Researcher: The target is an EVE domain-containing protein from Palleronia: MTERQYWISVASKDHLDAAVESALVVFGPGRDSAAARPARGDWVASYAPAETMDRDTPVRRFVAMAQIDDDTPESRPVSDGGQAMSRRATYHHDRDADIYDLLNAFSFVTDRSHWGVHFHRSLFEVTKDDMLAIARAMGVDGRKL

The starting minibinder is: PSEADKFYIRIYEGALKRHRDFMARLKAMKASDNLYETVKEAIENARNHIAHYGRVVRRRAAQ

Structure prediction before any mutation:
């Protein structure tokens, strides 16, 4: 029996907006084996530190939350000349959520003065309670988790 | 183009240096295993991005 798992993914808002439009969760450069880690039925909340990859315009919000709908990742062209591994997903979020409203709820933030380093990872697992806090902030019905 | 890709390499090289400096401080302080492991993952993420954009730059330069 496979227990459902819960994930945070990190990408710029411009990339996340495109992924939402395509009903995909898109993972970073193709050498990252992270795309295979979530199973069908797992939940992914996507955090945007900034509008673009150069980080000139901060965002610092969760901008998307989705349930994984496929069994295996697929490589897709998603930018100029690039390919990225992706997963099909159904998006459920109603609104963005500011990171500063959630820091107190996160079990993995044990050092508040260095909370940001956690979001320098492209994909990481969190607890169901962590995801429930995000879901509540984003307008996602927690009973679906 | 290649100017944007080279800029991203510099961004991630800066991040890599900052994370390695932070790692050294965490080791000196005997900080928690959770934060230590988090920084190791952030280092690997930065290295992966540098390698990726380096390949893109070389591919475009080669035609």
């Amino acid at each position: 029996m496979t227990e459902r798992q819960y994930w945070i993914s990190v990408a710029s808002k411009d990339h996340l907006d495109a992924a939402v439009e395509s009903a995909l969760v898109v993972f970073g450069p193709g050498r990252d084996s992270a795309a295979a880690r979530p199973a069908r039925g797992d939940w992914v909340a996507s955090y945007a530190p900034a509008e673009t990859m150069d980080r000139d315009t901060p965002v610092r919000r969760f901008v998307a939350m989705a349930q994984i709908d496929d069994d295996t990742p697929e490589s897709r062209p998603v930018s100029d000349g690039g390919q990225a591994m992706s997963r099909r997903a159904t998006y459920h979020h109603d609104r963005d959520a500011d990171i500063y409203d959630l820091l107190n709820a996160f079990s993995f933030v044990t050092d508040r003065s260095h909370w940001g380093v956690h979001f320098h990872r492209s994909l990481f697992e969190v607890t169901k309670d962590d995801m429930l806090a995000i879901a509540r902030a984003m307008g996602v019905d927690g009973r679906k988790l | 183009p290649s100017e944007a890709d080279k800029f991203y390499i510099r961004i991630y090289e800066g991040a890599l240096k900052r994370h390695r400096d932070f790692m050294a401080r965490l080791k000196a302080m005997k900080a928690s295993d959770n934060l230590y492991e988090t920084v190791k993952e952030a280092i690997e993420n930065a290295r992966n991005h540098i390698a990726h954009y380096g390949r893109v730059v070389r591919r475009r330069a080669a035609q």

Modeller: All structures and binding outcomes here are computer predictions, not measurements.

Researcher: The first step swaps the binder's E to K at position 37 and V to I at position 56. Is that predicted to bind better?

Modeller: Yes, and it becomes the incumbent. Both positions are in helix 2 and neither touches the target steadily, before or after, so contacts don't explain the gain.

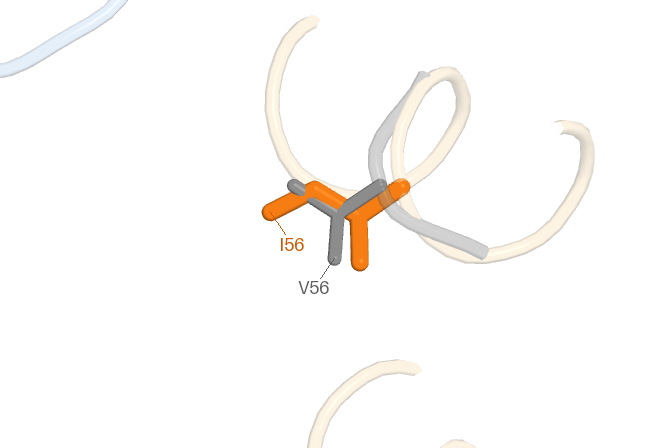
V to I at position 56, with the old side chain gray and the new orange; target residues, blue elsewhere, are too distant to draw. Dashes in these pictures mark polar contacts in a single prediction; the description keeps to bonds found in a majority of the models.

Researcher: Do H to S at position 19 and H to W at position 49 improve on the incumbent?

Modeller: No, predicted binding slips. In helix 1, H19 rests against the target's H120 and hydrogen-bonds to it, which the short serine does not. In helix 2, tryptophan extends position 49's contact from the target's P29 to G28 and M53. That may not repay the loss, though either swap could be responsible.

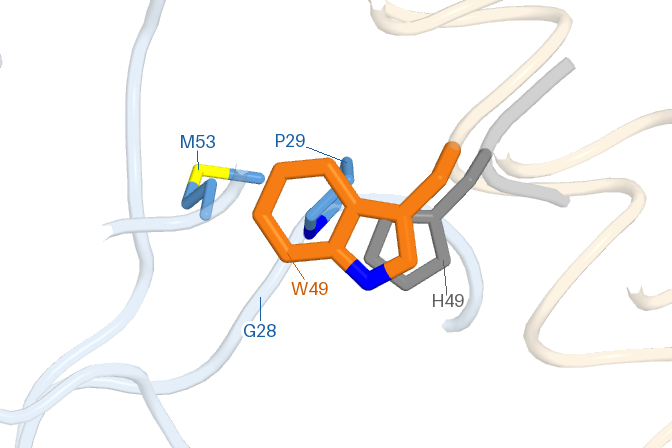
H to W at position 49, beside the target's G28, P29 and M53.

Researcher: I'm thinking about R to W at position 25. Worth it?

Modeller: Probably not; binding is predicted to fall sharply. This helix 1 arginine has no steady target contact, and the tryptophan variant cannot be placed reliably, so the cause is unclear.

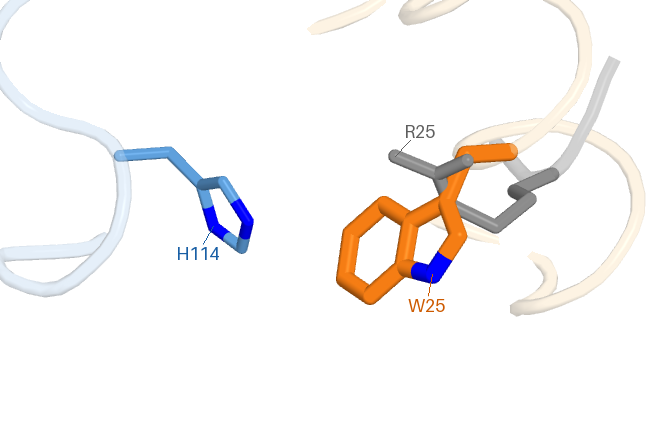
R to W at position 25, near the target's H114.

Researcher: Would A to K at position 42 with N to D at position 48 make a better binder?

Modeller: No, it is predicted to be far worse, with no trustworthy docking arrangement. On helix 2, A42 sits against the target's H120, and N48 against G30 and R31. A long, charged lysine may not fit where alanine does, but the swaps aren't separated.

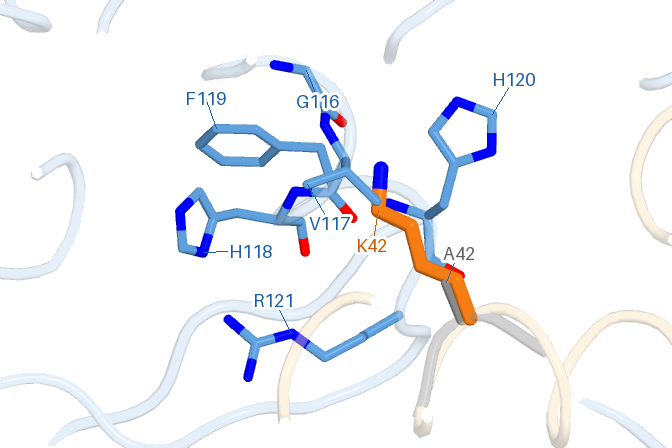
A to K at position 42 in overlaid designs, with target residues G116 through R121.

Researcher: Are F to N at position 7 and N to Q at position 48 an improvement?

Modeller: No, they are predicted to be on par, so the incumbent stays. In helix 1, F7 leans on the target's D54, which asparagine only grazes, though the binder's I11 now meets it. Q48 trades contact with the target's G30 and R31 for a hydrogen bond to R31. Gains and losses may cancel.

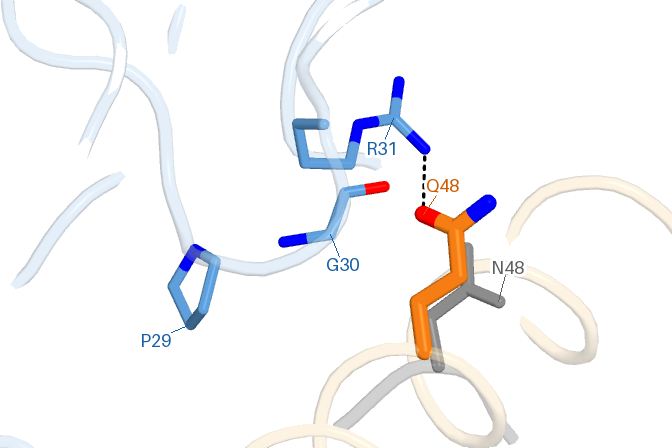
N to Q at position 48, beside the target's P29, G30 and R31.

Researcher: Is it worth combining A to K at position 42, E to R at position 44 and H to F at position 52?

Modeller: Probably not; a steep drop is predicted, and the binder's placement becomes uncertain. Along helix 2, E44 brushes the target's R31, which arginine might repel, and H52 lies against its P29. Lysine at 42 recurs, strengthening the suspicion of crowding at the target's H120 without proving it.

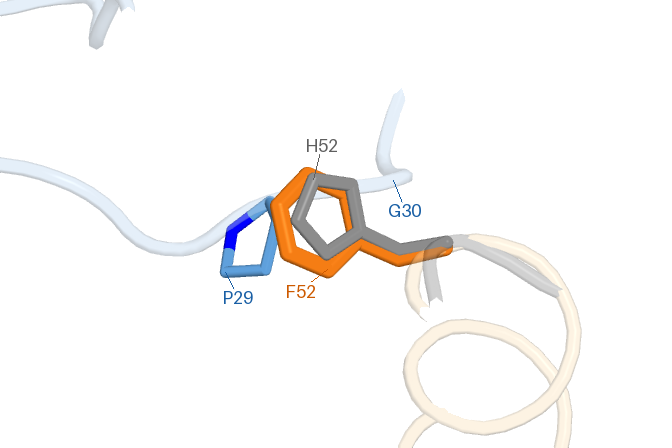
H to F at position 52 in overlaid designs, with the target's P29 and G30.

Researcher: Is H to M at position 52, alone, predicted to bind better?

Modeller: No, worse. Methionine still touches the target's P29, so contact alone isn't enough. Histidine's shape or hydrogen-bonding ability may suit this loop better.

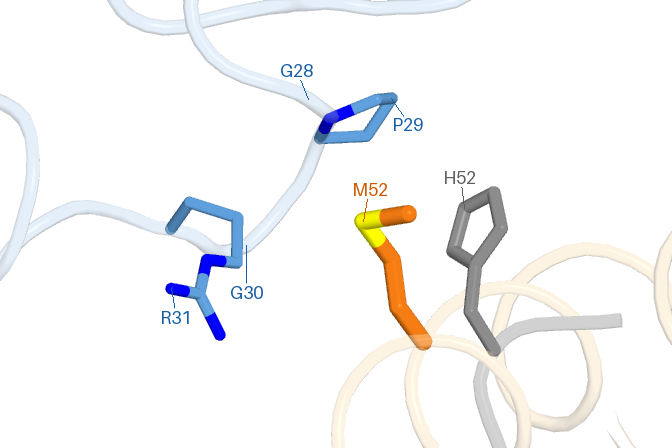
H to M at position 52, beside target residues G28 through R31.

Researcher: Does D to T at position 5 beat the incumbent?

Modeller: No, it is predicted to lose ground. Neither residue holds a target contact. Aspartate often stabilizes the start of a helix, as it might in helix 1, but that is a guess.

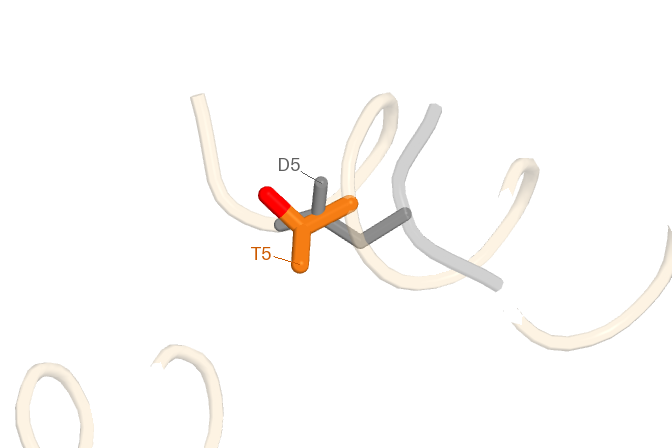
D to T at position 5, with no target residue close enough to draw.

Researcher: What about Y to S at position 12 with E to Q at position 41?

Modeller: Binding is expected to fall heavily, and no dependable pose emerges. Y12 in helix 1 covers the target's M53, and E41 in helix 2 forms a salt bridge with its R121. Serine removes the ring and glutamine the charge; either loss could matter.

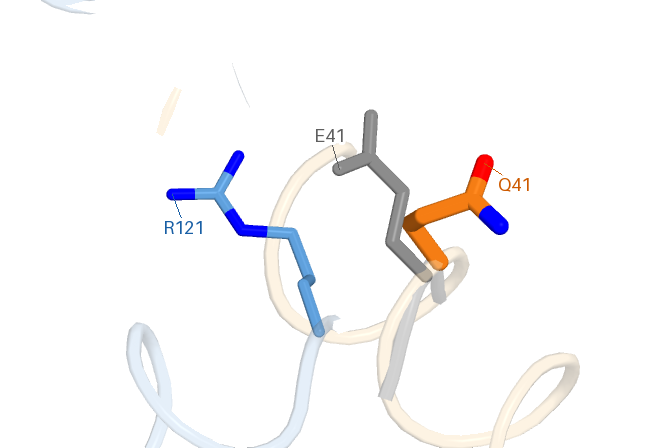
E to Q at position 41, beside the target's R121.

Researcher: Next come P to M at position 1, R to W at position 25 and N to S at position 34. A better binder?

Modeller: Yes, predicted far better, making it the incumbent. W25 now lies against the target's H114 and V117, a plausible home for a broad ring. Position 1, at the tip, stays out of contact, while loop position 34 gives up a hydrogen bond to the target's F108 backbone.

The pose also shifts. The binder's F7 reaches the target's T52, Y8 moves from M53 to D80, R10 forms a salt bridge with D54, and H19 leaves H120. Since W25 alone fares so poorly, its effect evidently depends on one or both companion swaps.

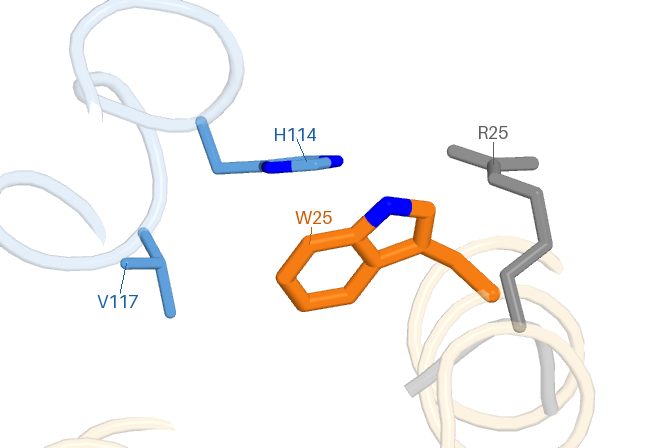
R to W at position 25 in overlaid designs, with the target's H114 and V117.

Researcher: Do L to Q at position 35, T to E at position 38 and H to Y at position 52 improve things?

Modeller: No, the prediction is a long way backward, without a credible pose. All lie in helix 2. L35 skims the target's H118, T38 nestles among V117, H118 and R121, and H52 touches P29 while hydrogen-bonding to D80. Glutamate could be too long and charged for that niche, or tyrosine could disrupt the hydrogen bond; blame can't be assigned.

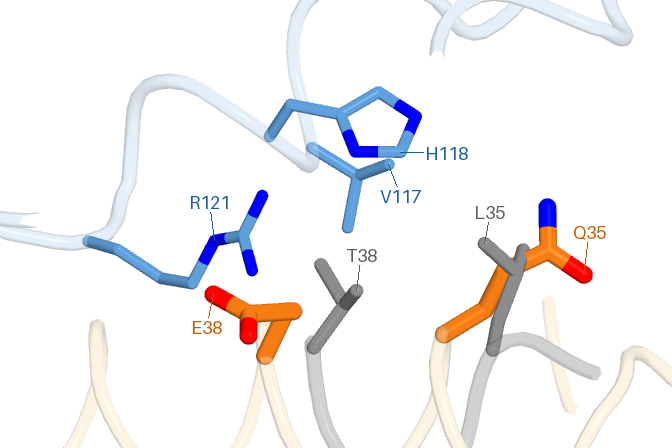
T to E at position 38 and L to Q at position 35 in overlaid designs, with the target's V117, H118 and R121.

Researcher: Is A to P at position 31 worthwhile?

Modeller: Probably, yes. A large gain is predicted, and this becomes the incumbent. Neither residue contacts the target, but proline may stiffen the loop between the helices and reseat helix 2. The binder's L35 gains the target's H114 and V117, and N45 settles against H120 instead of S122, while Y8 leaves D80.

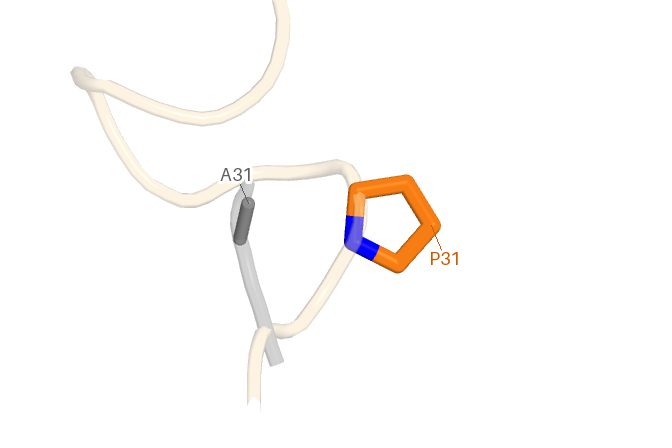
A to P at position 31 in overlaid designs, with no target residue close enough to draw.

Researcher: Is Y to G at position 53 predicted to bind better?

Modeller: No, far worse, and the binder has no convincing placement. This helix 2 tyrosine rests on the target's M53. Glycine removes that hydrophobic contact and tends to loosen helices, and both effects may contribute.

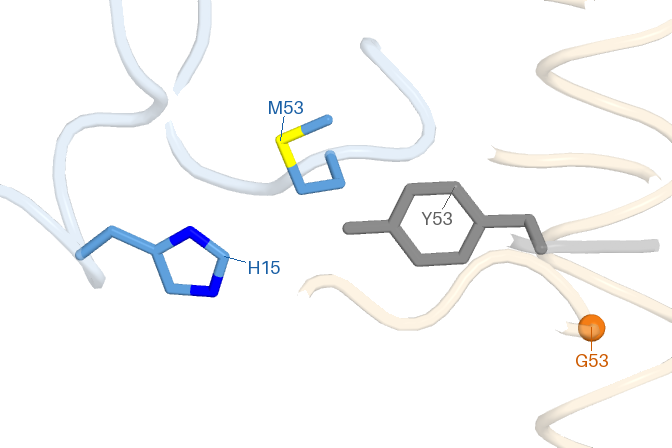
Y to G at position 53 in overlaid designs, with the target's H15 and M53.

Researcher: Is F to L at position 7 an advance?

Modeller: No, it is predicted to be level, and the incumbent stays. Leucine keeps contact with the target's D54 but loses T52, while the binder's Y8 regains D80. As the earlier asparagine suggests, a ring seems optional here.

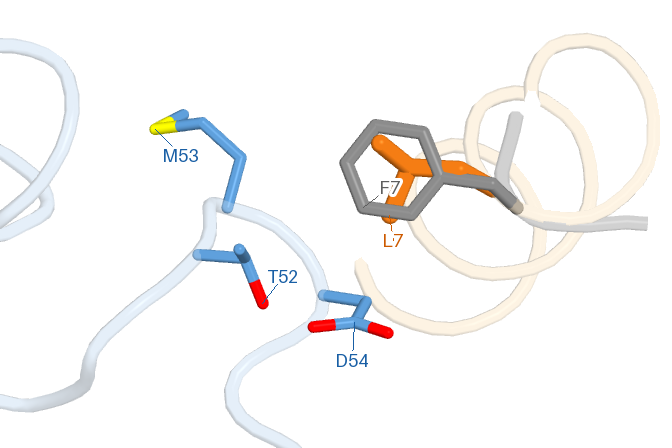
F to L at position 7, beside the target's T52, M53 and D54.

Researcher: Suppose we swap W to R at position 25 and P to A at position 31. Worth it?

Modeller: Probably not; a large loss is predicted. Arginine gives up tryptophan's hold on the target's H114 and V117. The binder's M29 picks up H114, but L35 loses it, and N45 no longer nestles against H120. Removing the helpful proline could explain much of this, so tryptophan's share is unknown.

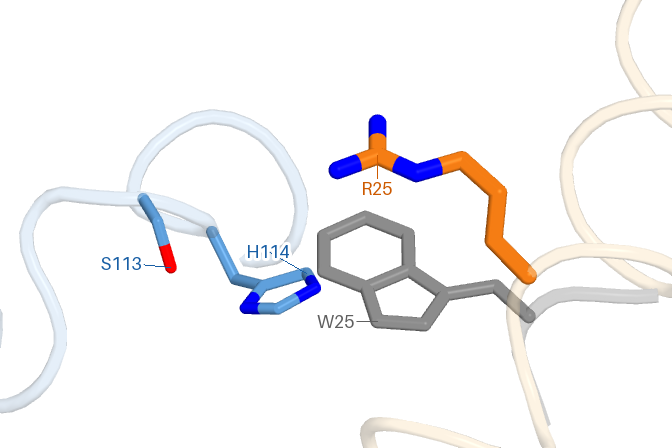
W to R at position 25 in overlaid designs, with the target's S113 and H114.

Researcher: Would R to E at position 18 with V to W at position 39 bind better?

Modeller: No, it is predicted to be much worse. Glutamate in helix 1 removes a like-charge pairing with the target's R55 but also meets its acidic D54. Position 39 in helix 2 only grazes the target's V117 either way. The binder's Y12 and A15 gain M53 and its M29 gains H114, but F7 loses T52 and D54, and R10 loses its salt bridge. Those losses may dominate, whichever swap causes them.

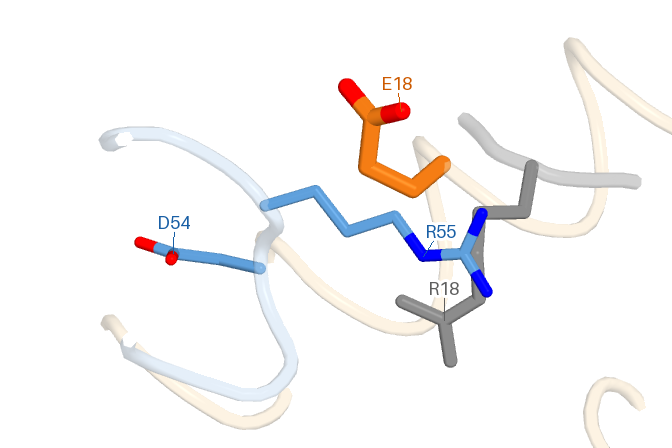
R to E at position 18 in overlaid designs, with the target's D54 and R55.

Researcher: Does I to N at position 56 improve on the incumbent?

Modeller: No, a major setback is predicted. This helix 2 isoleucine now presses against the target's D80, which asparagine scarcely reaches. The binder's Y12 and A15 gain contacts, but F7 and R10 again let go of D54. Isoleucine's nonpolar bulk may keep this end seated.

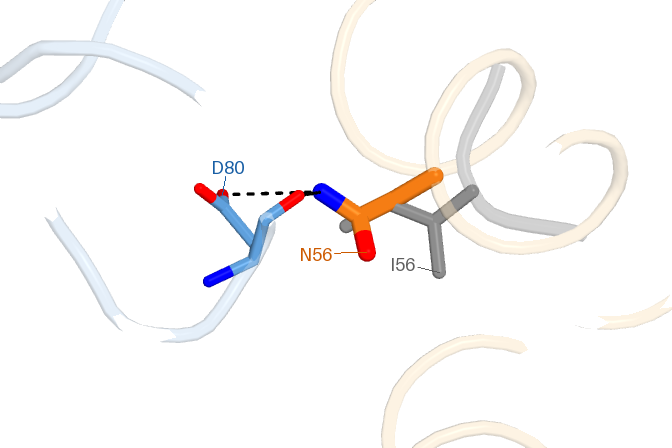
I to N at position 56, beside the target's D80.

Researcher: Which design comes out best, and what does this target want?

Modeller: The best carries M1, W25, P31, S34, K37 and I56, and is confidently placed and predicted to bind far better than the start: MSEADKFYIRIYEGALKRHRDFMAWLKAMKPSDSLYKTVKEAIENARNHIAHYGRIVRRRAAQ

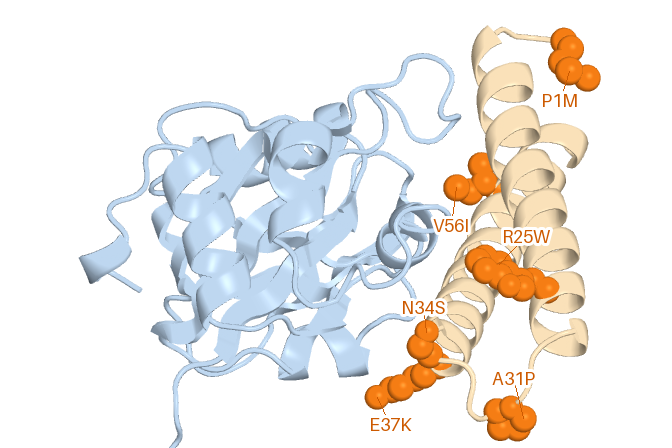
The final complex, target pale blue and binder pale orange, with side chains changed from the start as orange spheres.

Modeller: The predictions favor covering the target's H114 to R121 stretch with the binder's hydrophobic F22, W25 and L35, alongside compact T38 and A42. Acidic E41 pairs with R121, and N45 hydrogen-bonds to the H120 backbone. Much of this rests on contacts or combined swaps, and W25 succeeds only in the company of M1 and S34.

Across the target's loops, they favor nonpolar I11 and aromatic Y53 against M53, basic R10 opposite D54, and histidine at 52 between P29 and D80. Bulky I56 sits against D80, whose backbone takes a hydrogen bond from the binder's R59. Position 7 is forgiving, and proline at 31 helps without touching the target.

They weigh against glycine at 53, asparagine at 56, methionine at 52 and threonine at 5. Less certainly, they discourage long charged side chains at 38 and 42, neutralizing E41, and anything that pulls helix 1 off the target's D54.